# Side-chain substitutions in a minibinder against a Bacillus DUF2283 protein

The target is a DUF2283 domain-containing protein from Bacillus.

Target sequence: MNLITYDKEAKMGYIHLIPLYSNSHIEFTDELDENPKIMLDIDNQGRIVGIELFGELSNLLKEFVKQKKIYRKKMYEDKKIYSFRINSNSYLKTISLKGITFYFADEMYKEFLGFDIVEIEPYDKYVLDSMSY

Starting minibinder: MEEEERHRLLFYRMLRIIAYIRDELRRGRPRVYPVLRGGDFRIEFFAYPDGEIEVVVYRKDSDEELFSETFDASMDQDSLERRARAIAERLR

Co-folded model of the target and the binder:
């Protein structure tokens, strides 16, 4: 299974935060209020399980399509977190939703940098470890 | 976001959601599926055991149905795309 997909014609990219198991399905798809080119898929357990990027944002995902591991494990305040980054640019703004922190390089939330899974309990640690370097 | 870009976005989002539901139906998982919320519309998807996928469109702040369309899990990709595009055009 490809964790990250990119469709050049549609200008769409998608990040699977985790694979969906038989007791989980997408229940809602919501645009991010701050940037409607970003959409979040939320499962029946209230977890963010997917992120859709549209337009020029989708180009950021092109070089990640074949990667089987997407997270770097980090320690933050003595807690393990799982971090995905598109590049090493510094952030200016964040959005925190459902235990995920999203990072942006600009004040208008247009330059998406990635996200951290900060509250890891809902996201089976062994699944996250299997997707991590 | 410009209006034409938003209509292309809506078309591709609906197509992705319908493809997801088709896969779930092939796994024997009929149920009420993702509510797409954004802009002036709310779109609900219903998947039935016989393979029918119903797409129901409401205004954001209303429970009054504007229209509905049906898809079938056996439709080929070209047919799905044509029908999803027609819905997106009605929402201009």
């Amino acid at each position: 299974m490809n964790l990250i997909t990119y469709d050049k014609e549609a200008k769409m990219g998608y990040i699977h935060l985790i694979p969906l198991y038989s007791n989980s399905h997408i229940e809602f798809t919501d645009e991010l209020d701050e940037n409607p080119k970003i959409m979040l898929d939320i499962d029946n357990q209230g977890r963010i399980v997917g992120i859709e990027l549209f337009g020029e944002l989708s180009n950021l995902l092109k070089e990640f399509v074949k990667q089987k591991k997407i997270y770097r494990k980090k320690m933050y305040e003595d807690k393990k977190i799982y971090s995905f980054r598109i590049n090493s640019n510094s952030y200016l703004k964040t959005i925190s939703l459902k235990g995920i922190t999203f990072y942006f390089a600009d004040e208008m939330y247009k330059e998406f940098l990635g996200f951290d899974i900060v509250e890891i309990e809902p996201y089976d640690k062994y699944v996250l470890d299997s997707m991590s370097y | 976001m410009e209006e034409e870009e938003r209509h292309r976005l809506l078309f591709y989002r609906m197509l992705r959601i319908i493809a997801y539901i088709r896969d779930e139906l092939r796994r024997g998982r009929p149920r009420v599926y993702p509510v797409l919320r954004g802009g002036d519309f709310r779109i609900e998807f219903f998947a039935y055991p016989d393979g029918e996928i119903e797409v129901v469109v409401y205004r954001k702040d209303s429970d009054e149905e504007l229209f509905s369309e049906t898809f079938d899990a056996s439709m080929d990709q070209d047919s799905l795309e044509r029908r999803a595009r027609a819905i997106a055009e009605r929402l201009r």

All structures and binding outcomes described here are computational predictions, not measurements.

## R16L

R16L, in the binder's first helix, is predicted to be very harmful. In the starting design, R16 lies against target Y14 and forms salt bridges with target D41 and E52. With leucine, the binder can no longer be placed on the target with confidence. Leucine suits a helix but is short and uncharged, so the likely cause is that these carboxylates lose their partner. The starting design remains the incumbent, the best design so far and the basis for the next.

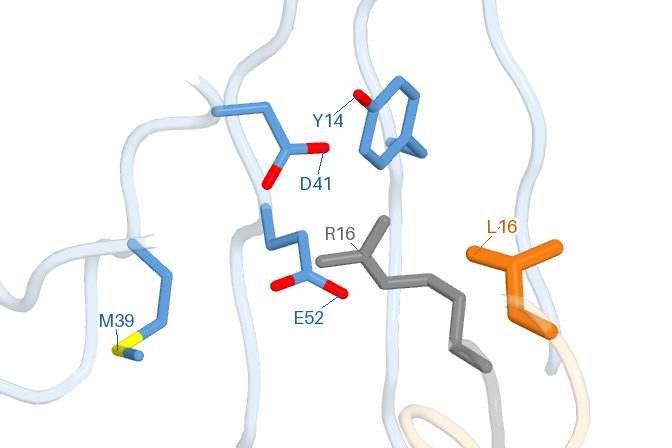
R16L near target Y14, M39, D41 and E52, with the old side chain in gray, the new one in orange and target residues in blue. These views use one predicted model apiece and draw its polar contacts as dashes; only those that persist from model to model count as bonds in the text.

## R13I/V35H

The R13I/V35H design ranks far lower than the incumbent. Binder R13, a helical turn from R16, forms salt bridges with target E31 and E52, rests against M39 and hydrogen-bonds to the backbone of P36. Binder V35, in the first strand, pairs through its backbone with target E27 and T29 and touches F28.

The variant has no reliable binding geometry. Isoleucine cannot supply arginine's charge or side-chain hydrogen bonds, which offers a plausible explanation, but the histidine may also contribute. Neither substitution is kept.

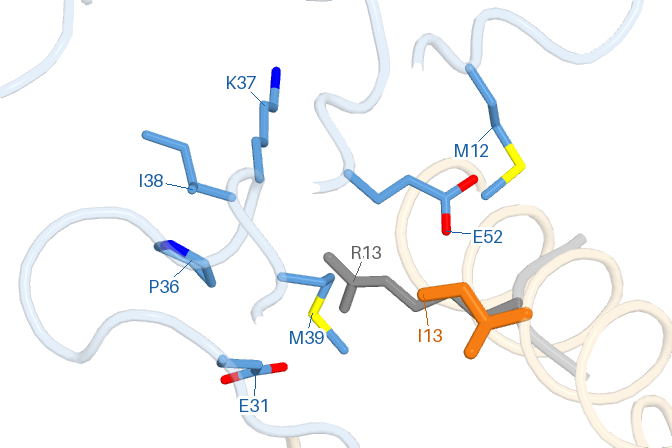
R13I with target residues including E31, P36, M39 and E52.

## Y20L

Predicted binding is reduced by Y20L. Farther along the first helix, binder Y20 lies against target I26 and hydrogen-bonds to its backbone. Leucine preserves the nonpolar contact but has no hydroxyl to make the bond.

Binder R29 gains a hydrogen bond to the backbone of target S22, while the helix loses packing from R13 to target E52, R16 to target Y14 and I17 to target T29. This pattern suggests that tyrosine helps seat the helix as a whole, and it stays.

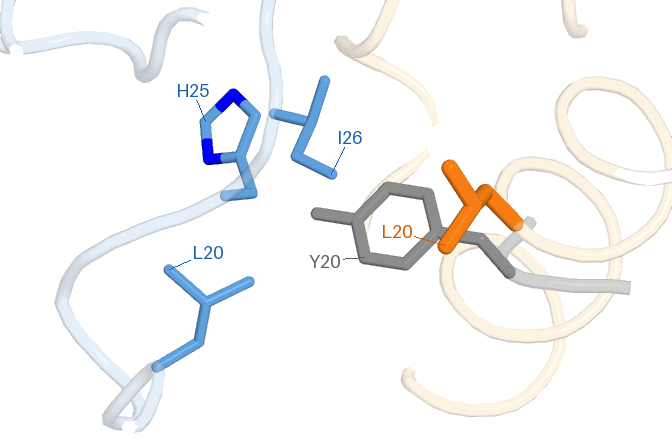
Y20L beside target L20, H25 and I26.

## R13N/Y20L

The calculation strongly disfavors R13N/Y20L. The binding geometry becomes uncertain, so no new contacts can be assigned. Asparagine can form hydrogen bonds, but it is neutral and much shorter than the arginine that reaches target E31 and E52. Because Y20L alone carries a smaller penalty, R13N probably adds damage of its own, at least in this combination. The incumbent stands.

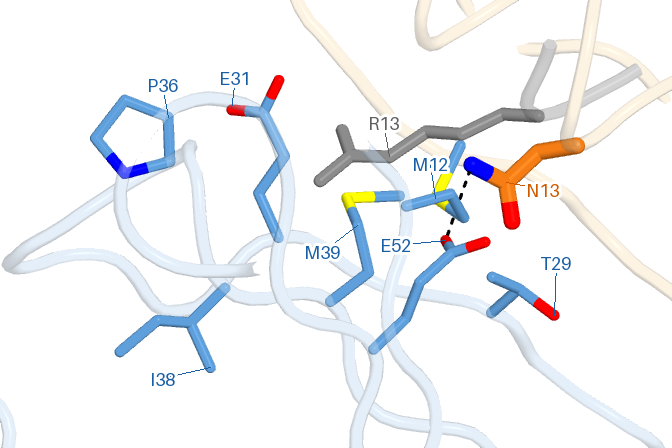
R13N with target residues including E31, P36, M39 and E52.

## I17T

I17T is expected to hurt. Binder I17 sits in the first helix and rests against target T29, whereas threonine makes no persistent contact with the target. Binder R13 also loses its packing against target E52. Both isoleucine and threonine branch at the beta carbon, so the difference more likely lies in the length and nonpolar surface needed to reach T29. Isoleucine is retained.

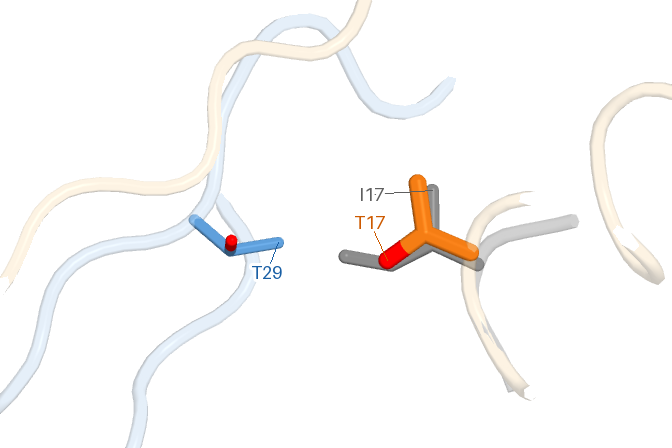
I17T opposite target T29.

## V35Q

With V35Q, predicted binding is improved. Glutamine keeps the backbone pairing of the binder's strand with target E27 and T29, as well as the contact with F28. A further backbone hydrogen bond to T29 disappears, as does the packing of binder R13 against target E31.

These contacts do not explain the gain. They do show that the strands can pair with a longer, polar side chain here, as is reasonable for bonds made by the main chain. V35Q becomes the incumbent.

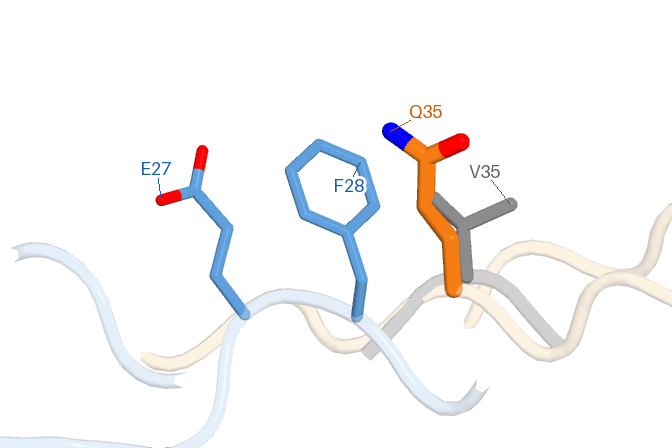
V35Q alongside target E27 and F28.

## L9F

A large drop in rank follows L9F. Binder L9, early in the first helix, lies against target F54. Phenylalanine keeps that contact and extends to target G55, and binder R8 gains a hydrogen bond to the backbone of target A10.

However, binder E5 loses its contact with target F54, and binder I17 its contact with target T29. The rigid, bulkier ring may shift the helix, gaining local contact at the expense of the overall fit. Leucine stays.

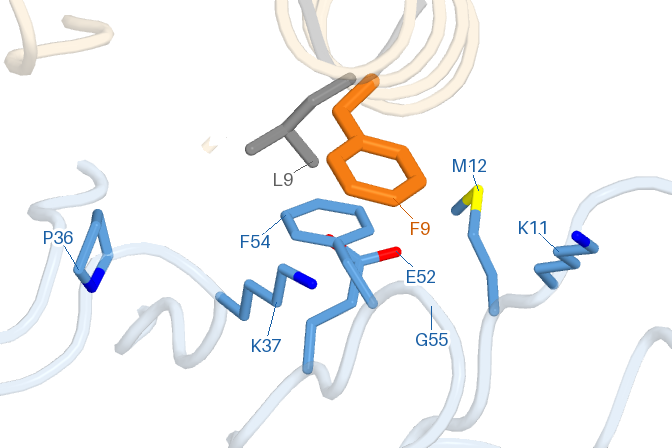
L9F among target residues including M12, K37, F54 and G55.

## L36M/R82A

The L36M/R82A design is favored by the calculation. In the binder's first strand, L36 touches target T29 and M39, while the more flexible methionine retains only the contact with M39. Position 82, in the second helix, has no lasting target contact as either arginine or alanine. Elsewhere, binder R16 now lies against target E52 in addition to forming a salt bridge with it.

Methionine might let the neighboring helix settle differently, and alanine might stabilize the second helix, but their effects cannot be separated. Both pass into the new incumbent.

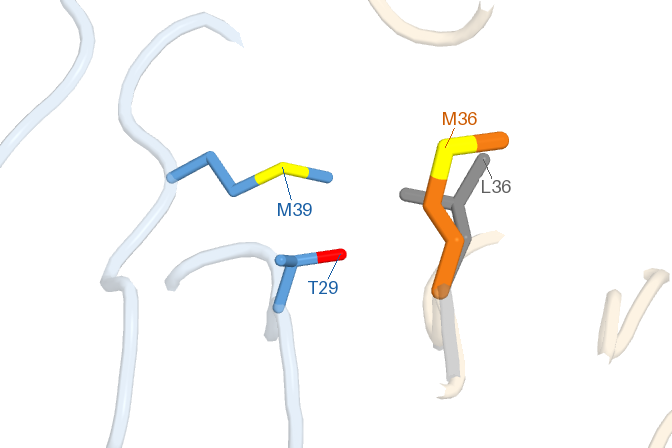
L36M near target T29 and M39.

## I17E

I17E is predicted to be severely harmful. The contact between binder I17 and target T29 gives way to a complex with no dependable arrangement. Glutamate puts a negative charge at a nonpolar contact near target D41, so repulsion and the cost of shedding water may both contribute. Together with I17T, this suggests that position 17 needs a hydrophobic side chain, and the incumbent keeps its isoleucine.

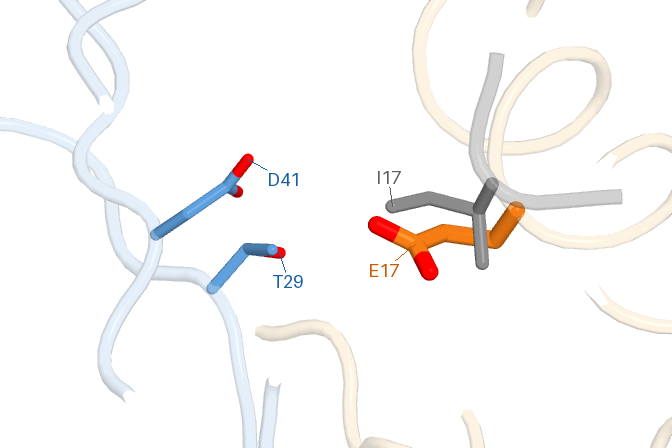
I17E near target T29 and D41.

## E5L/R16F

Combining E5L and R16F is expected to hurt greatly. In the incumbent, binder E5 forms a salt bridge with target K37 and touches F54, while binder R16 engages target Y14, D41 and E52. The variant cannot be positioned with any certainty.

Phenylalanine could in principle lie against Y14, but it offers the carboxylates no countercharge. The result resembles that of R16L, although the share due to E5L is unknown. Both substitutions are dropped.

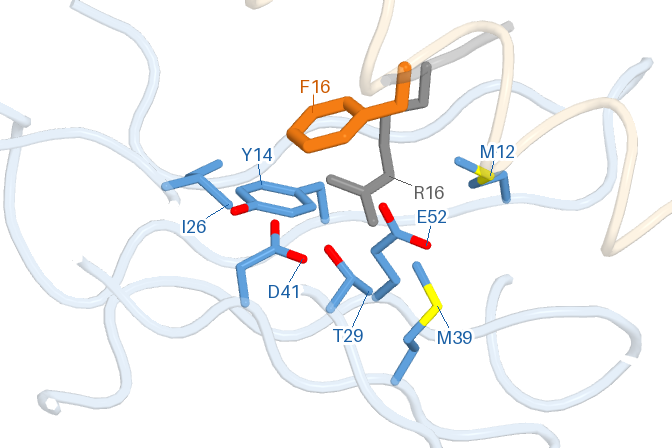
R16F with target residues including Y14, M39, D41 and E52.

## R13L

R13L alone leaves predicted binding sharply reduced. The incumbent's R13 contacts target M12 and M39, forms salt bridges with E31 and E52, and hydrogen-bonds to the backbone of P36. Leucine only grazes M12, M39 and E52, and binder I17 loses contact with target T29.

This design isolates position 13 and agrees with the earlier pairs containing isoleucine and asparagine. The site appears to need both a long chain that can pass the methionines and a charged tip that can reach the polar groups. Arginine remains.

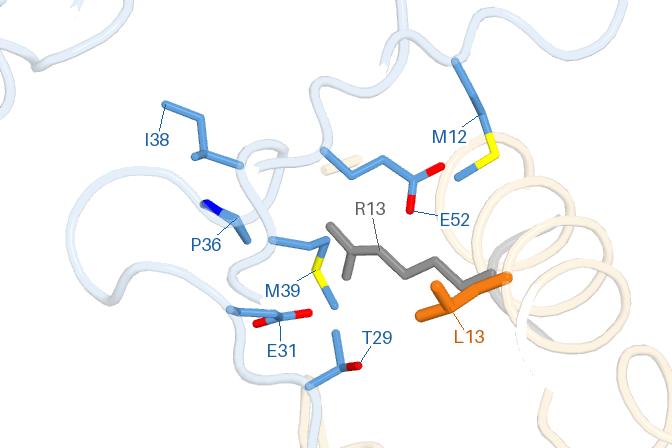
R13L with target residues including M12, E31, P36, M39 and E52.

## Q35T

Q35T is predicted to be helpful. Threonine maintains the strand's backbone pairing with target E27 and T29 and its contact with F28. Target T29 also gains a hydrogen bond from binder R16 and a contact with binder M36.

Threonine is well suited to a beta strand and may steady this segment. Strand preference cannot be the whole explanation, since valine shares it and ranked below glutamine. Both favored replacements are polar and uncharged, which may suit this position. Q35T is carried forward as the incumbent.

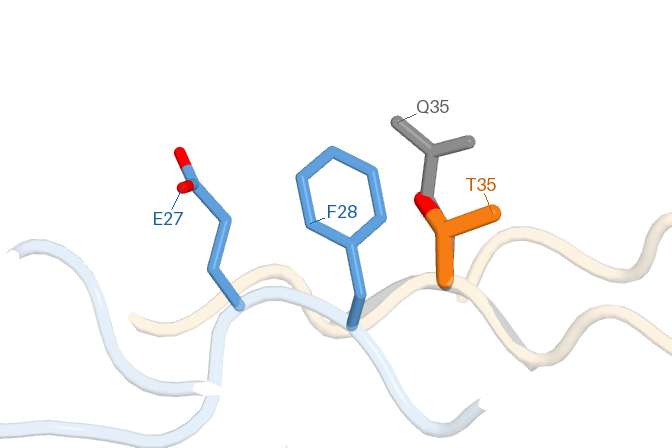
Q35T alongside target E27 and F28.

## R16K

The R16K design ranks far below the incumbent. Lysine keeps the contacts with target Y14 and E52, including the salt bridge to E52, but loses the salt bridge to D41 and the hydrogen bond to T29.

Binder R13 picks up target D41 while giving up its salt bridge to E31 and its hydrogen bond to the P36 backbone. Binder E5 leaves target F54, and binder V32 gains contact with target H25. Positive charge alone therefore seems insufficient: arginine's broad guanidinium group can engage several partners at once, which lysine's compact amino group does less well. R16 is kept.

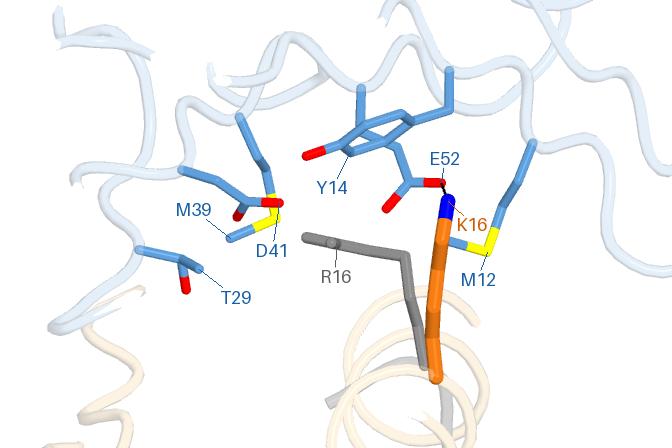
R16K with target residues including Y14, T29, D41 and E52.

## P34V

The calculation favors P34V. In the incumbent's first strand, P34 makes only light contact with target I26 and E27. Valine is similarly peripheral, though it also brushes T29. Binder R29 exchanges its packing against target S22 for packing against H25, and binder M36 loses contact with target M39.

These small shifts give no clear reason for the gain. Valine fits strand geometry better than proline and restores a backbone NH, so the benefit may lie in the binder's own conformation. P34V becomes the incumbent.

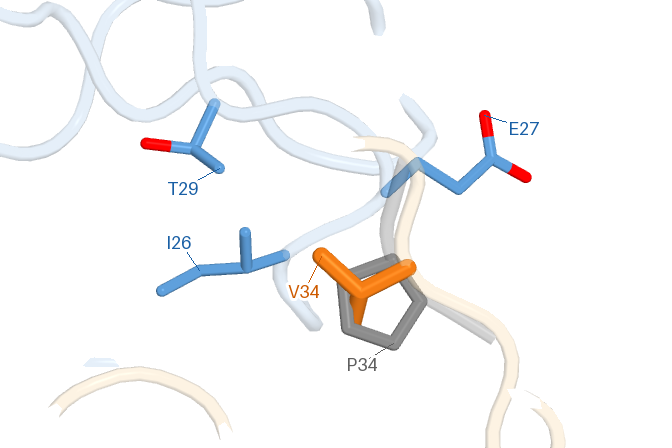
P34V near target I26, E27 and T29.

## E3R

Predicted binding is essentially unchanged by E3R. Position 3 lies near the start of the binder's first helix, and neither glutamate nor arginine makes a sustained target contact. Even a charge reversal appears to matter little this far from the target's residues. The incumbent is retained.

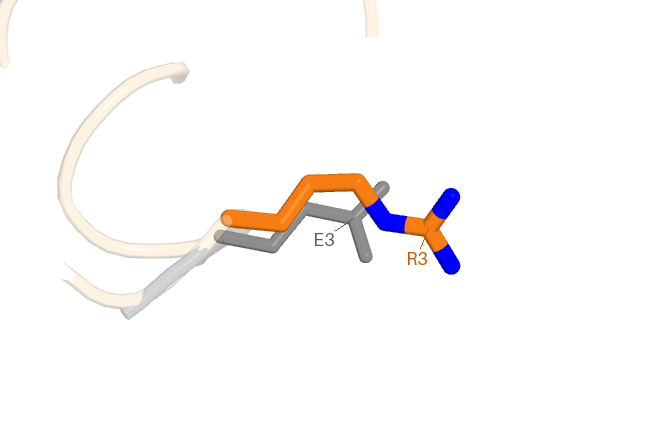
E3R, with no target residue close enough to be drawn.

## E5Q

E5Q is predicted to be harmless, though it brings no clear gain. Glutamine preserves the contact with target F54 but cannot form the salt bridge that binder E5 makes with target K37. That ion pair thus appears dispensable, perhaps because water competes for it at the edge of the interface. The incumbent keeps E5.

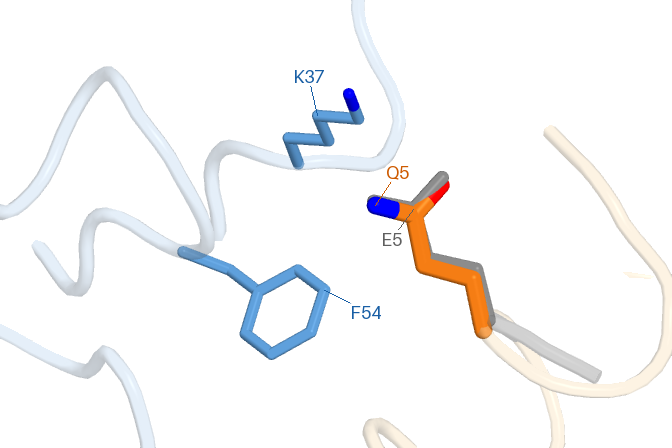
E5Q beside target K37 and F54.

## The resulting design

The best design overall carries P34V/V35T/L36M/R82A. It ranks far higher than the starting design, and its interface is predicted with confidence.

Final minibinder: MEEEERHRLLFYRMLRIIAYIRDELRRGRPRVYVTMRGGDFRIEFFAYPDGEIEVVVYRKDSDEELFSETFDASMDQDSLEARARAIAERLR

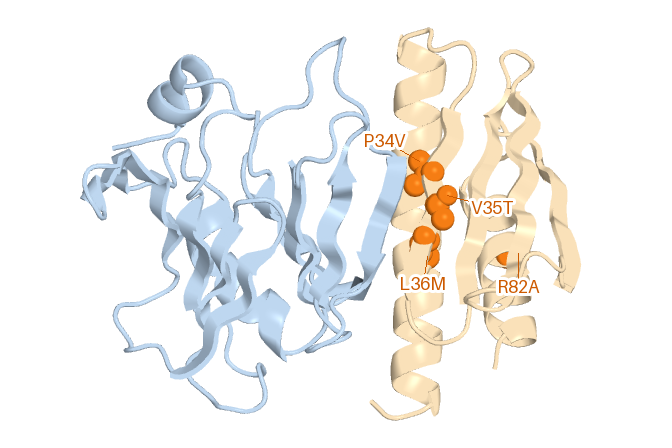
The whole final complex, with the target in pale blue, the binder in pale orange and side chains that differ from the start as orange spheres.

## What the target wants from a binder

The predictions favor a helix that presents arginine at binder positions 13 and 16 to the target's acidic E31, D41 and E52. Around these, they favor leucine at 9 against target F54, isoleucine at 17 against target T29, and tyrosine at 20 to hydrogen-bond to the backbone of target I26.

Beside the helix, the modelled interface relies on a binder strand whose residues 35 and 37 pair with the target's backbone at E27, T29 and E31. Valine is preferred to proline at 34, and threonine is the best residue tried at 35. Methionine at 36 is supported only together with alanine at 82. Binder R37 forms a salt bridge with target D30, but its importance is untested.

The calculations argue against neutral replacements at 13 or 16, lysine at 16, a bulky ring at 9, polar or acidic residues at 17, and leucine at 20. They leave more freedom near the start of the helix, where position 3 tolerates a reversed charge and position 5 a neutral amide.